# A minibinder against a Helotiales PRELI/MSF1 domain protein

The starting design was a 63-residue, three-helix minibinder that lay against a PRELI/MSF1 domain-containing protein from Helotiales, mainly through its second and third helices. All structures and binding effects described here were computed, and none was measured.

Target: MKVFSNEESFDYSWEEVSTANWRKYCPWNDKSTHVIAVDTLSRSVDTTTGILRTERLITCKQSAPKWLASLMGGTDISQVFETSYVDPESKKVTMVSQNLTFANIINVRETVVYQPLSAARTQFKQEAQITALCGGWQKVKTAVEDATVTRFRENAVKGKEGFESVLEMSRRVFSEEKSRQNQSTEKMAL

Starting binder: EIKIKAKILEKFFDELGDSGDEVIKELKEDGMSVDDDGNIVFKDKEKMELFKKLLMVFILFFN

Folding the sequences together gives this model.
């Protein structure tokens, strides 16, 4: 098992981050173009705690040679199951992701937490646990796990840039909406 | 049946550097070889299937 850990901060309030988080996979986020579908499977509020729980299925398309796509059942699609928890009392967004595609060969469990650092700044914490199931091939296991950590490190830069674009757009739209105070619908301007 | 050319894998293992050489050695010690057509084969069919799956995972996470 290998562990990837990352910490960042965003110069946006927790309220801004928690609101924009629902749009981080939107088409105008140019750093998430490999994501081709996001399906909300359930959404509920715990009546005791007030915590909003949302389950999403995230579908990605990877660039793979056509000969490999046939091994994957005809397309180069992979899927990730995401569960999110928004706790307005503690001001905490927790997101837990698990790969569904090839889960019997590689297990990738990711946890992301957003919490306030101050009134205008939000802390981002990310941890990914990567376990390759390679039978007795320990060198193969290490190579797969190390390469997956490297992919997480590379994607962390792009993921931050993409989410900052969403946050900037969300701030602009929210500011315009508040000035007018005539519109109930929030929309992303593209 | 999907066949995997050894030439295709040379690029992957070169990109891994020293780790790639260790991976190749481990696989050869466990029965990996190259047939007359240049395809990767394992003596044990179960290991061939595991290798195919791991290759798919490797490509998915690096492309």
């Amino acid at each position: 098992m290998k562990v990837f850990s990352n910490e960042e901060s965003f110069d946006y309030s927790w309220e801004e981050v928690s609101t924009a988080n629902w749009r981080k996979y939107c088409p105008w986020n140019d750093k998430s173009t490999h994501v081709i579908a996001v399906d909300t499977l359930s959404r509920s509020v715990d009546t005791t705690t007030g915590i909003l729980r949302t389950e999403r299925l995230i579908t990605c398309k990877q660039s793979a040679p056509k000969w490999l796509a046939s091994l994957m059942g005809g397309t180069d699609i992979s899927q990730v199951f995401e569960t999110s928890y928004v706790d307005p009392e503690s001001k905490k967004v927790t997101m837990v992701s698990q790969n569904l595609t090839f889960a019997n060969i590689i297990n990738v469990r990711e946890t992301v937490v957003y919490q306030p650092l101050s009134a205008a700044r939000t802390q981002f914490k990310q941890e990914a646990q990567i376990t390759a199931l390679c039978g007795g091939w320990q060198k193969v296991k290490t190579a797969v796990e190390d390469a997956t950590v490297t992919r997480f490190r590379e994607n962390a830069v792009k993921g931050k840039e993409g989410f900052e674009s969403v946050l900037e757009m969300s701030r602009r739209v929210f500011s315009e909406e508040k000035s007018r105070q005539n519109q109930s619908t929030e929309k992303m301007a593209l | 049946e999907i066949k995997i050319k050894a030439k295709i894998l040379e690029k992957f293992f070169d990109e891994l550097g020293d780790s790639g050489d260790e991976v190749i050695k481990e696989l050869k010690e466990d029965g990996m070889s190259v047939d007359d057509d240049g395809n990767i084969v394992f003596k044990d069919k179960e290991k061939m299937e595991l290798f195919k799956k791991l290759l798919m995972v490797f490509i998915l996470f690096f492309n």

The binder's helix 3 ran along a hydrophobic surface formed by target W67, L68, L71, M72, F102, I105 and I106. Helices 2 and 3 also surrounded target W137, which hydrogen-bonded to binder D30, while binder E26 hydrogen-bonded to the backbone of target Q138, K139 and V140. All mutations below are in the binder.

## Helix 3 and the surface around target F102

The predicted verdict on the first candidate, E22D+M56I+V57F+F61L, was improved binding. In helix 3, F57 kept valine's contacts with target F102, I105 and I106 and also reached V144. L61 left target I106 for A147, T148 and R151, hydrogen-bonding to R151 through its backbone. Fuller hydrophobic coverage plausibly outweighed the loss of the salt bridge from position 22 to target K139 and of I56's reach to L68, though no mutation was isolated. This became the current lead.

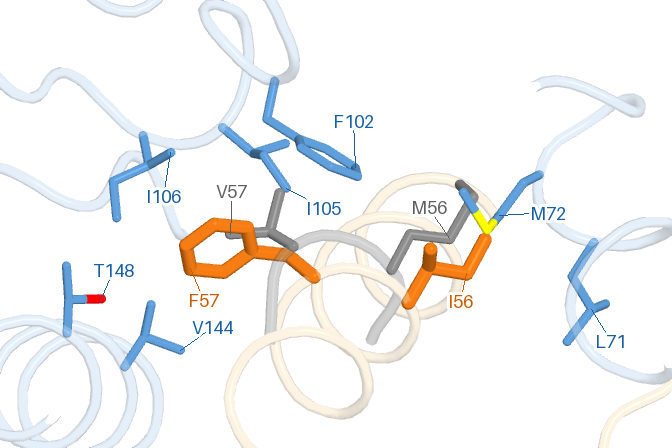
V57F and M56I beside target L71, M72, F102, I105, I106 and V144, with old side chains gray, new ones orange and target residues blue. Only one of the repeated predictions is pictured each time, with dashes for its possible hydrogen bonds; only those that persist from model to model count as bonds in the text.

Where I2L+I4W+K47I+L60Q was made, predicted affinity fell steeply. No reliable bound arrangement emerged, so only the old contacts offered clues. L60 had nestled against target L68, M72 and F102, where a polar amide would probably be poorly satisfied, and K47 had lain against target W137.

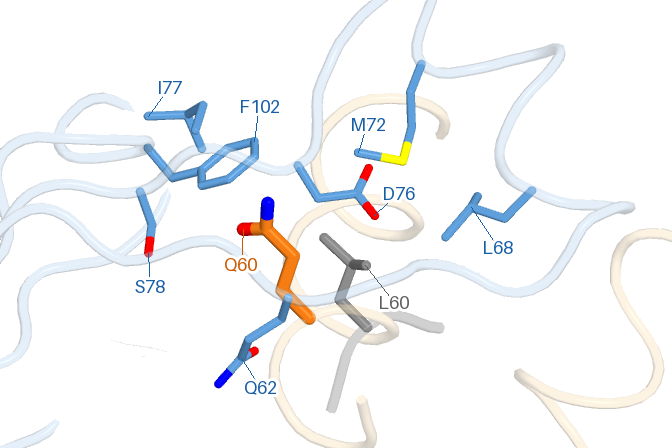
L60Q near target Q62, L68, M72 and F102.

Modelled binding under I8V+F51L+F58I+L60Y was roughly preserved. Y60 gave up target L68 but retained M72 and F102 and hydrogen-bonded to S78. V8 let go of target W67, L51 stayed against W137, and I58 moved from A147 to V144. Gains and losses may have cancelled, and the current lead stood.

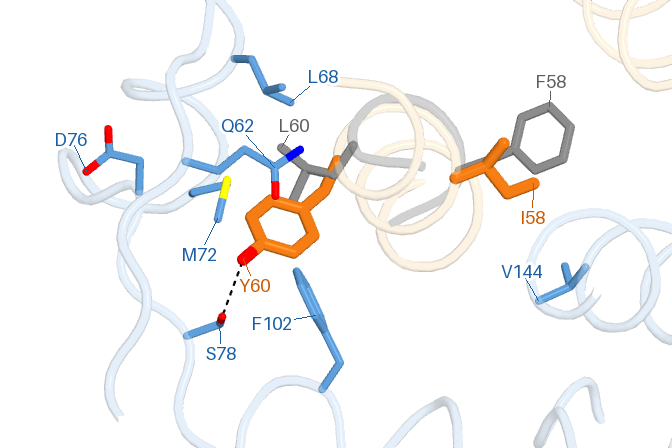
L60Y and F58I with target L68, M72, S78, F102 and V144.

In this binder, E26Q+L27V+K47E+L60V sharply reduced predicted binding, and the complex could not be modelled with confidence. Positions 26, 27 and 47 had all bordered target W137, while valine at 60 might have been too short for the patch around F102. Either site could have been responsible.

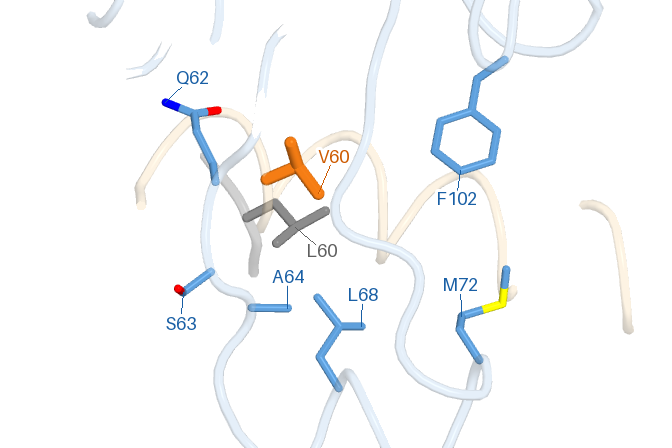
L60V near target A64, L68, M72 and F102.

## The target's W137 loop and the flanking helices

For L27M+F42I+F51V+F62W, the computed verdict was much weaker binding. M27 maintained leucine's contacts with target W137 and V140, but I42 only grazed W137, and binder L54 lost both W137 and C134. V51 still touched the tryptophan, while W62 merely brushed target R151. Replacing two phenylalanines with smaller, branched residues probably loosened the pocket around the indole.

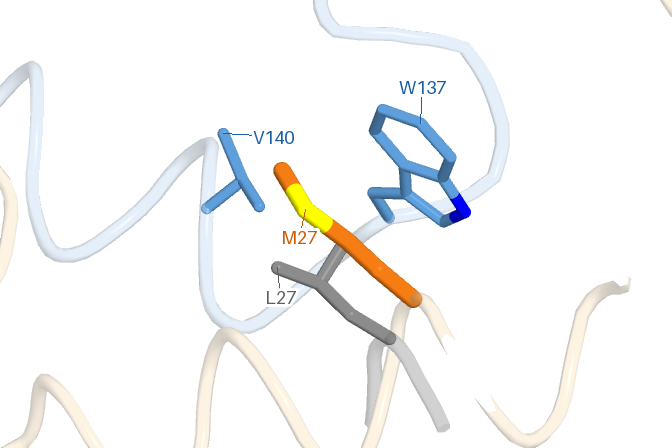
L27M beside target W137 and V140.

With S19Y+K52R+I59L, predicted affinity climbed. S19, in helix 2, had made no lasting contact, whereas Y19 lay across target T142, A143 and D146 and hydrogen-bonded to D146. Tyrosine suits such a surface, offering a ring for the small side chains and a hydroxyl for the carboxylate. R52 just skimmed target L71, L59 kept W67 and L68, and binder K11 gained W67. Y19 was the likeliest contributor, though untested alone, and all three mutations entered the current lead.

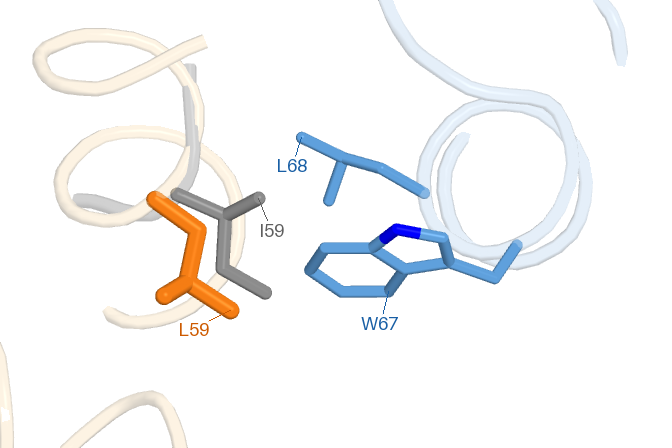
I59L against target W67 and L68.

Binding under K11H+E26K+R52M+I56Y was predicted to be severely impaired, with no dependable placement of the binder. E26K put a positive charge where a carboxylate had accepted hydrogen bonds from the target backbone, close to K139. Tyrosine may also have crowded the space I56 had filled among target L71, M72 and F102.

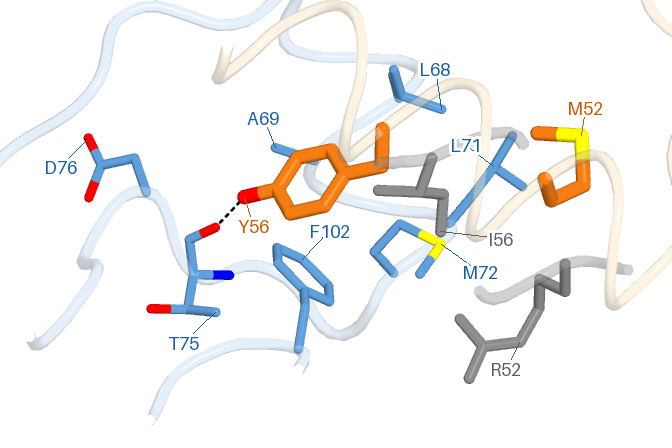
I56Y and R52M near target L68, L71, M72 and F102.

The candidate K25E+F51L+K53Q reduced modelled binding. The contacts did not explain why: L51 still met target W137, Q53 still met I105, and position 25 remained off the interface.

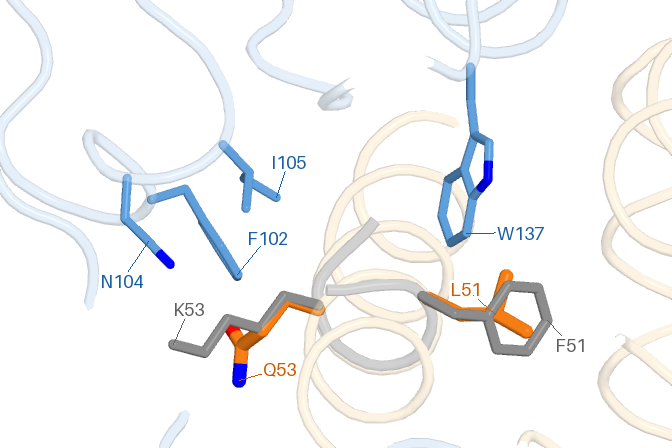
K53Q and F51L with target F102, N104, I105 and W137.

## Helix 3 and the target helix bearing R151

The prediction for I8Y+K11R+V23M+L61I was far weaker binding. I61 kept target A147 and the backbone hydrogen bond to R151, but no longer packed against T148 or R151, suggesting that branching near the backbone fitted less well. Y8 held target W67 while R11 lost it, M23 exchanged K139 for A143, and binder Y19 slipped off T142, so the cost may have been shared.

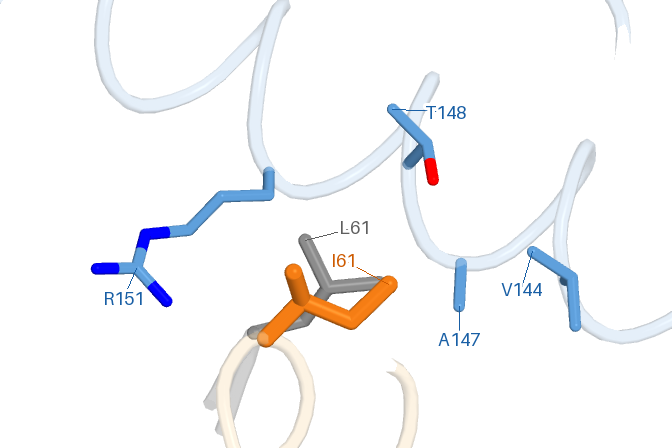
L61I facing target V144, A147, T148 and R151.

Where F42M+L54I+L60W was introduced, computed affinity was about the same. W60 retained target M72 and F102, trading L68 for W28 and Q62. M42 stayed against target W137, and I54 swapped I105 for V140. As with tyrosine, position 60 appeared to have room for an aromatic ring, but the current lead was kept.

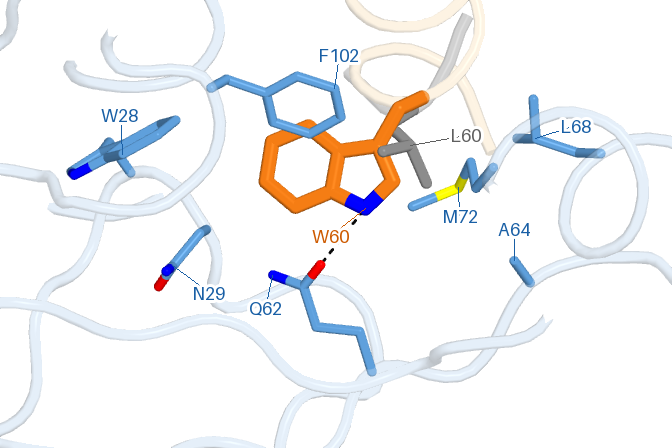
L60W among target W28, Q62, L68, M72 and F102.

Predicted binding was impaired under F51L+L54I+F58I. L51 held target W137 and I54 added V140, but I58 lost A147. Further away, binder I8 and K11 released target W67, and L27 released V140. Each mutation had appeared in a roughly neutral candidate, so their combination, or the changed background, may have shifted how the helices sat.

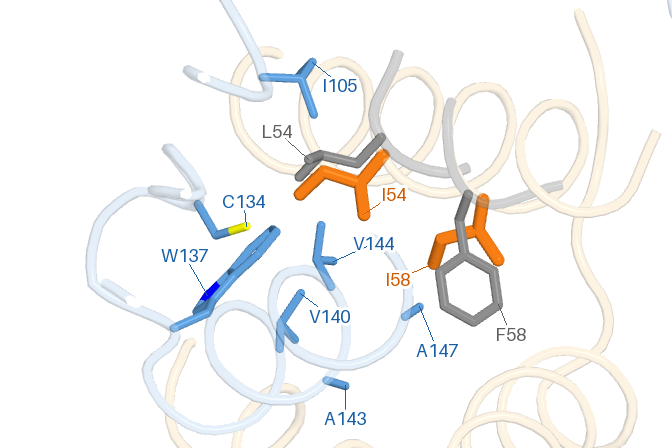
L54I and F58I with target I105, C134, W137, V140, V144 and A147.

In this binder, K11M+F51P+L61K was expected to weaken binding greatly. K61 abandoned target A147, T148 and R151, perhaps repelled by the arginine, and only brushed Q62. M11 lost target W67. P51 still touched W137, but proline probably distorted helix 3, consistent with binder L54 losing target C134 and W137.

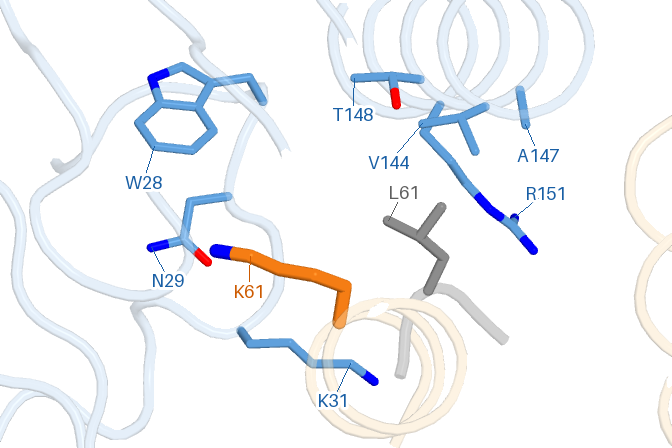
L61K near target A147, T148 and R151.

The modelled verdict on F51S+K53Y+L61V was a large loss of binding, with no trustworthy complex to inspect. Serine removed the ring that had lain against target W137, valine shortened the side chain facing T148 and R151, and tyrosine added bulk beside I105. Any of these could have contributed.

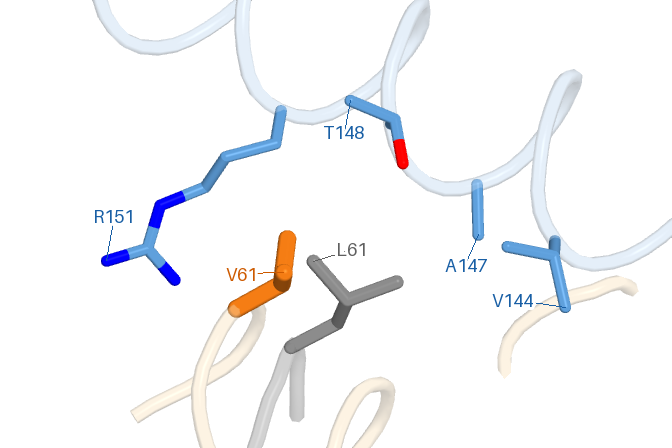
L61V near target V144, A147, T148 and R151.

With D22H+I56V+L61A, predicted affinity dropped heavily. H22 and V56 touched the same target residues as their predecessors, but A61 lost its packing against A147, T148 and R151. Its backbone hydrogen bond survived, suggesting that this bond could not substitute for a well-fitting side chain.

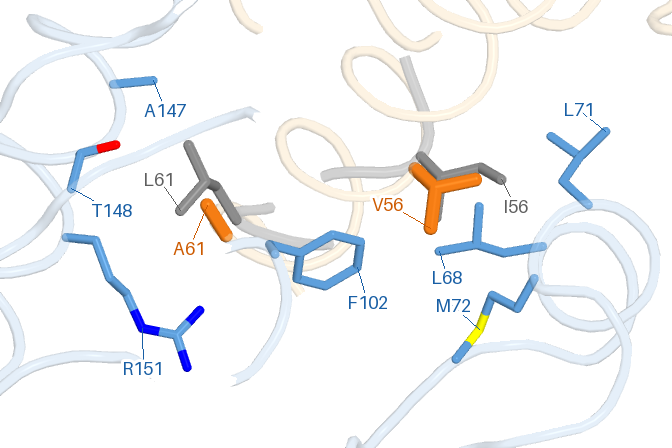
I56V and L61A with target L71, M72, F102, A147, T148 and R151.

## Helix 2 and the edges of the interface

Computed binding under I2V+E26Q+L61F+N63Y was badly impaired. Q26 kept the hydrogen bonds to the target backbone, although a neutral amide would probably make weaker ones. F61 lost target A147 and the hydrogen bond to R151, while binder F57 lost V144 and L60 lost L68. New peripheral contacts, V2 with target S70 and Y63 with W67, apparently did not compensate.

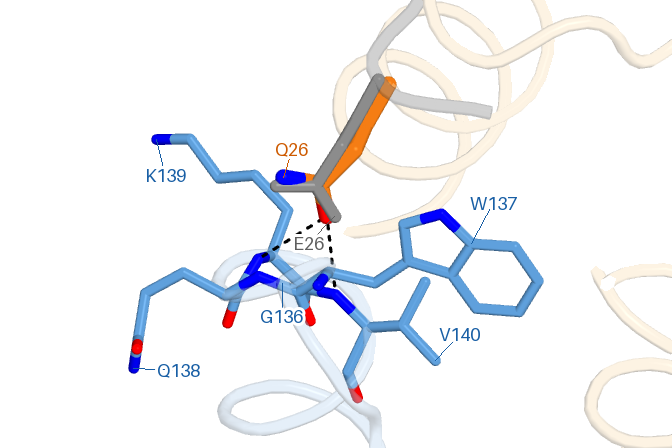
E26Q beside target W137, Q138, K139 and V140.

The candidate Y19S+L55A+F57P greatly reduced predicted binding. Returning to serine erased the contacts with target T142, A143 and D146. P57 kept only target F102, losing I105, I106 and V144, and likely disturbed helix 3. Position 55 had no persistent target contact before or after.

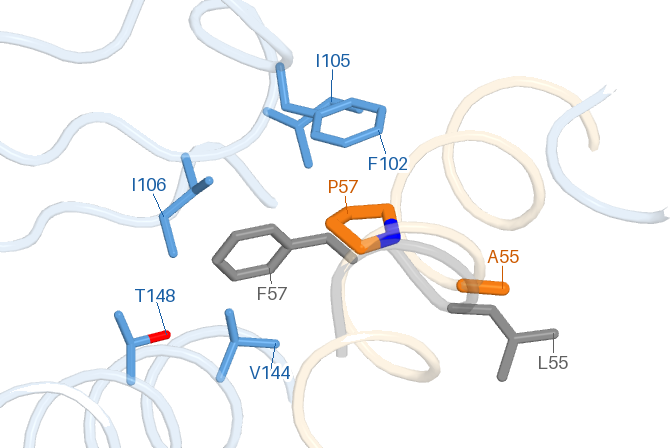
F57P and L55A with target F102, I105, I106 and V144.

## The whole interface

The best design carried S19Y+E22D+K52R+M56I+V57F+I59L+F61L. Its interface was modelled with confidence, and it was predicted to bind far better than the starting design.

Final binder: EIKIKAKILEKFFDELGDYGDDVIKELKEDGMSVDDDGNIVFKDKEKMELFRKLLIFFLLLFN

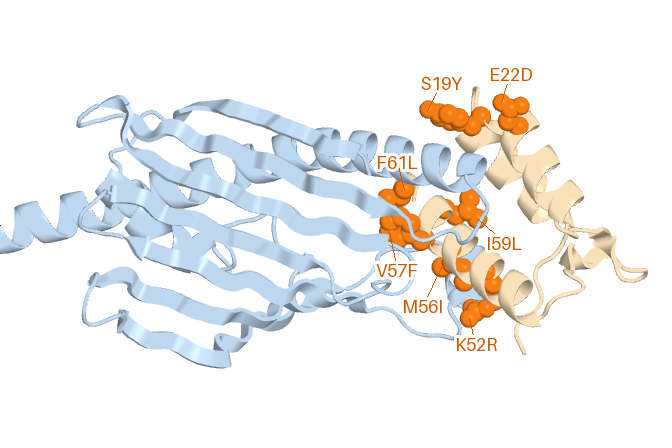
The final complex, with the target pale blue, the binder pale orange and side chains that differ from the start as orange spheres.

Because mutations always came in groups, preferences at single positions remained inferences. The predictions favored an unbroken, hydrophobic helix 3, with isoleucine at 56 against target L71, M72 and F102, phenylalanine at 57 bridging to V144, and leucine at 59 beside W67. Position 60 accommodated leucine, tyrosine or tryptophan. Leucine suited position 61, against target A147, T148 and R151; every candidate that replaced it was predicted to bind far more weakly.

Around target W137, the predictions favored substantial nonpolar side chains at binder positions 27, 42, 51 and 54, with D30 hydrogen-bonding to the tryptophan and E26 to the adjacent backbone. Tyrosine at 19 extended the interface to target D146. They argued against proline in helix 3, small residues at 51 or 61, valine or glutamine at 60, and removing the negative charge at 26.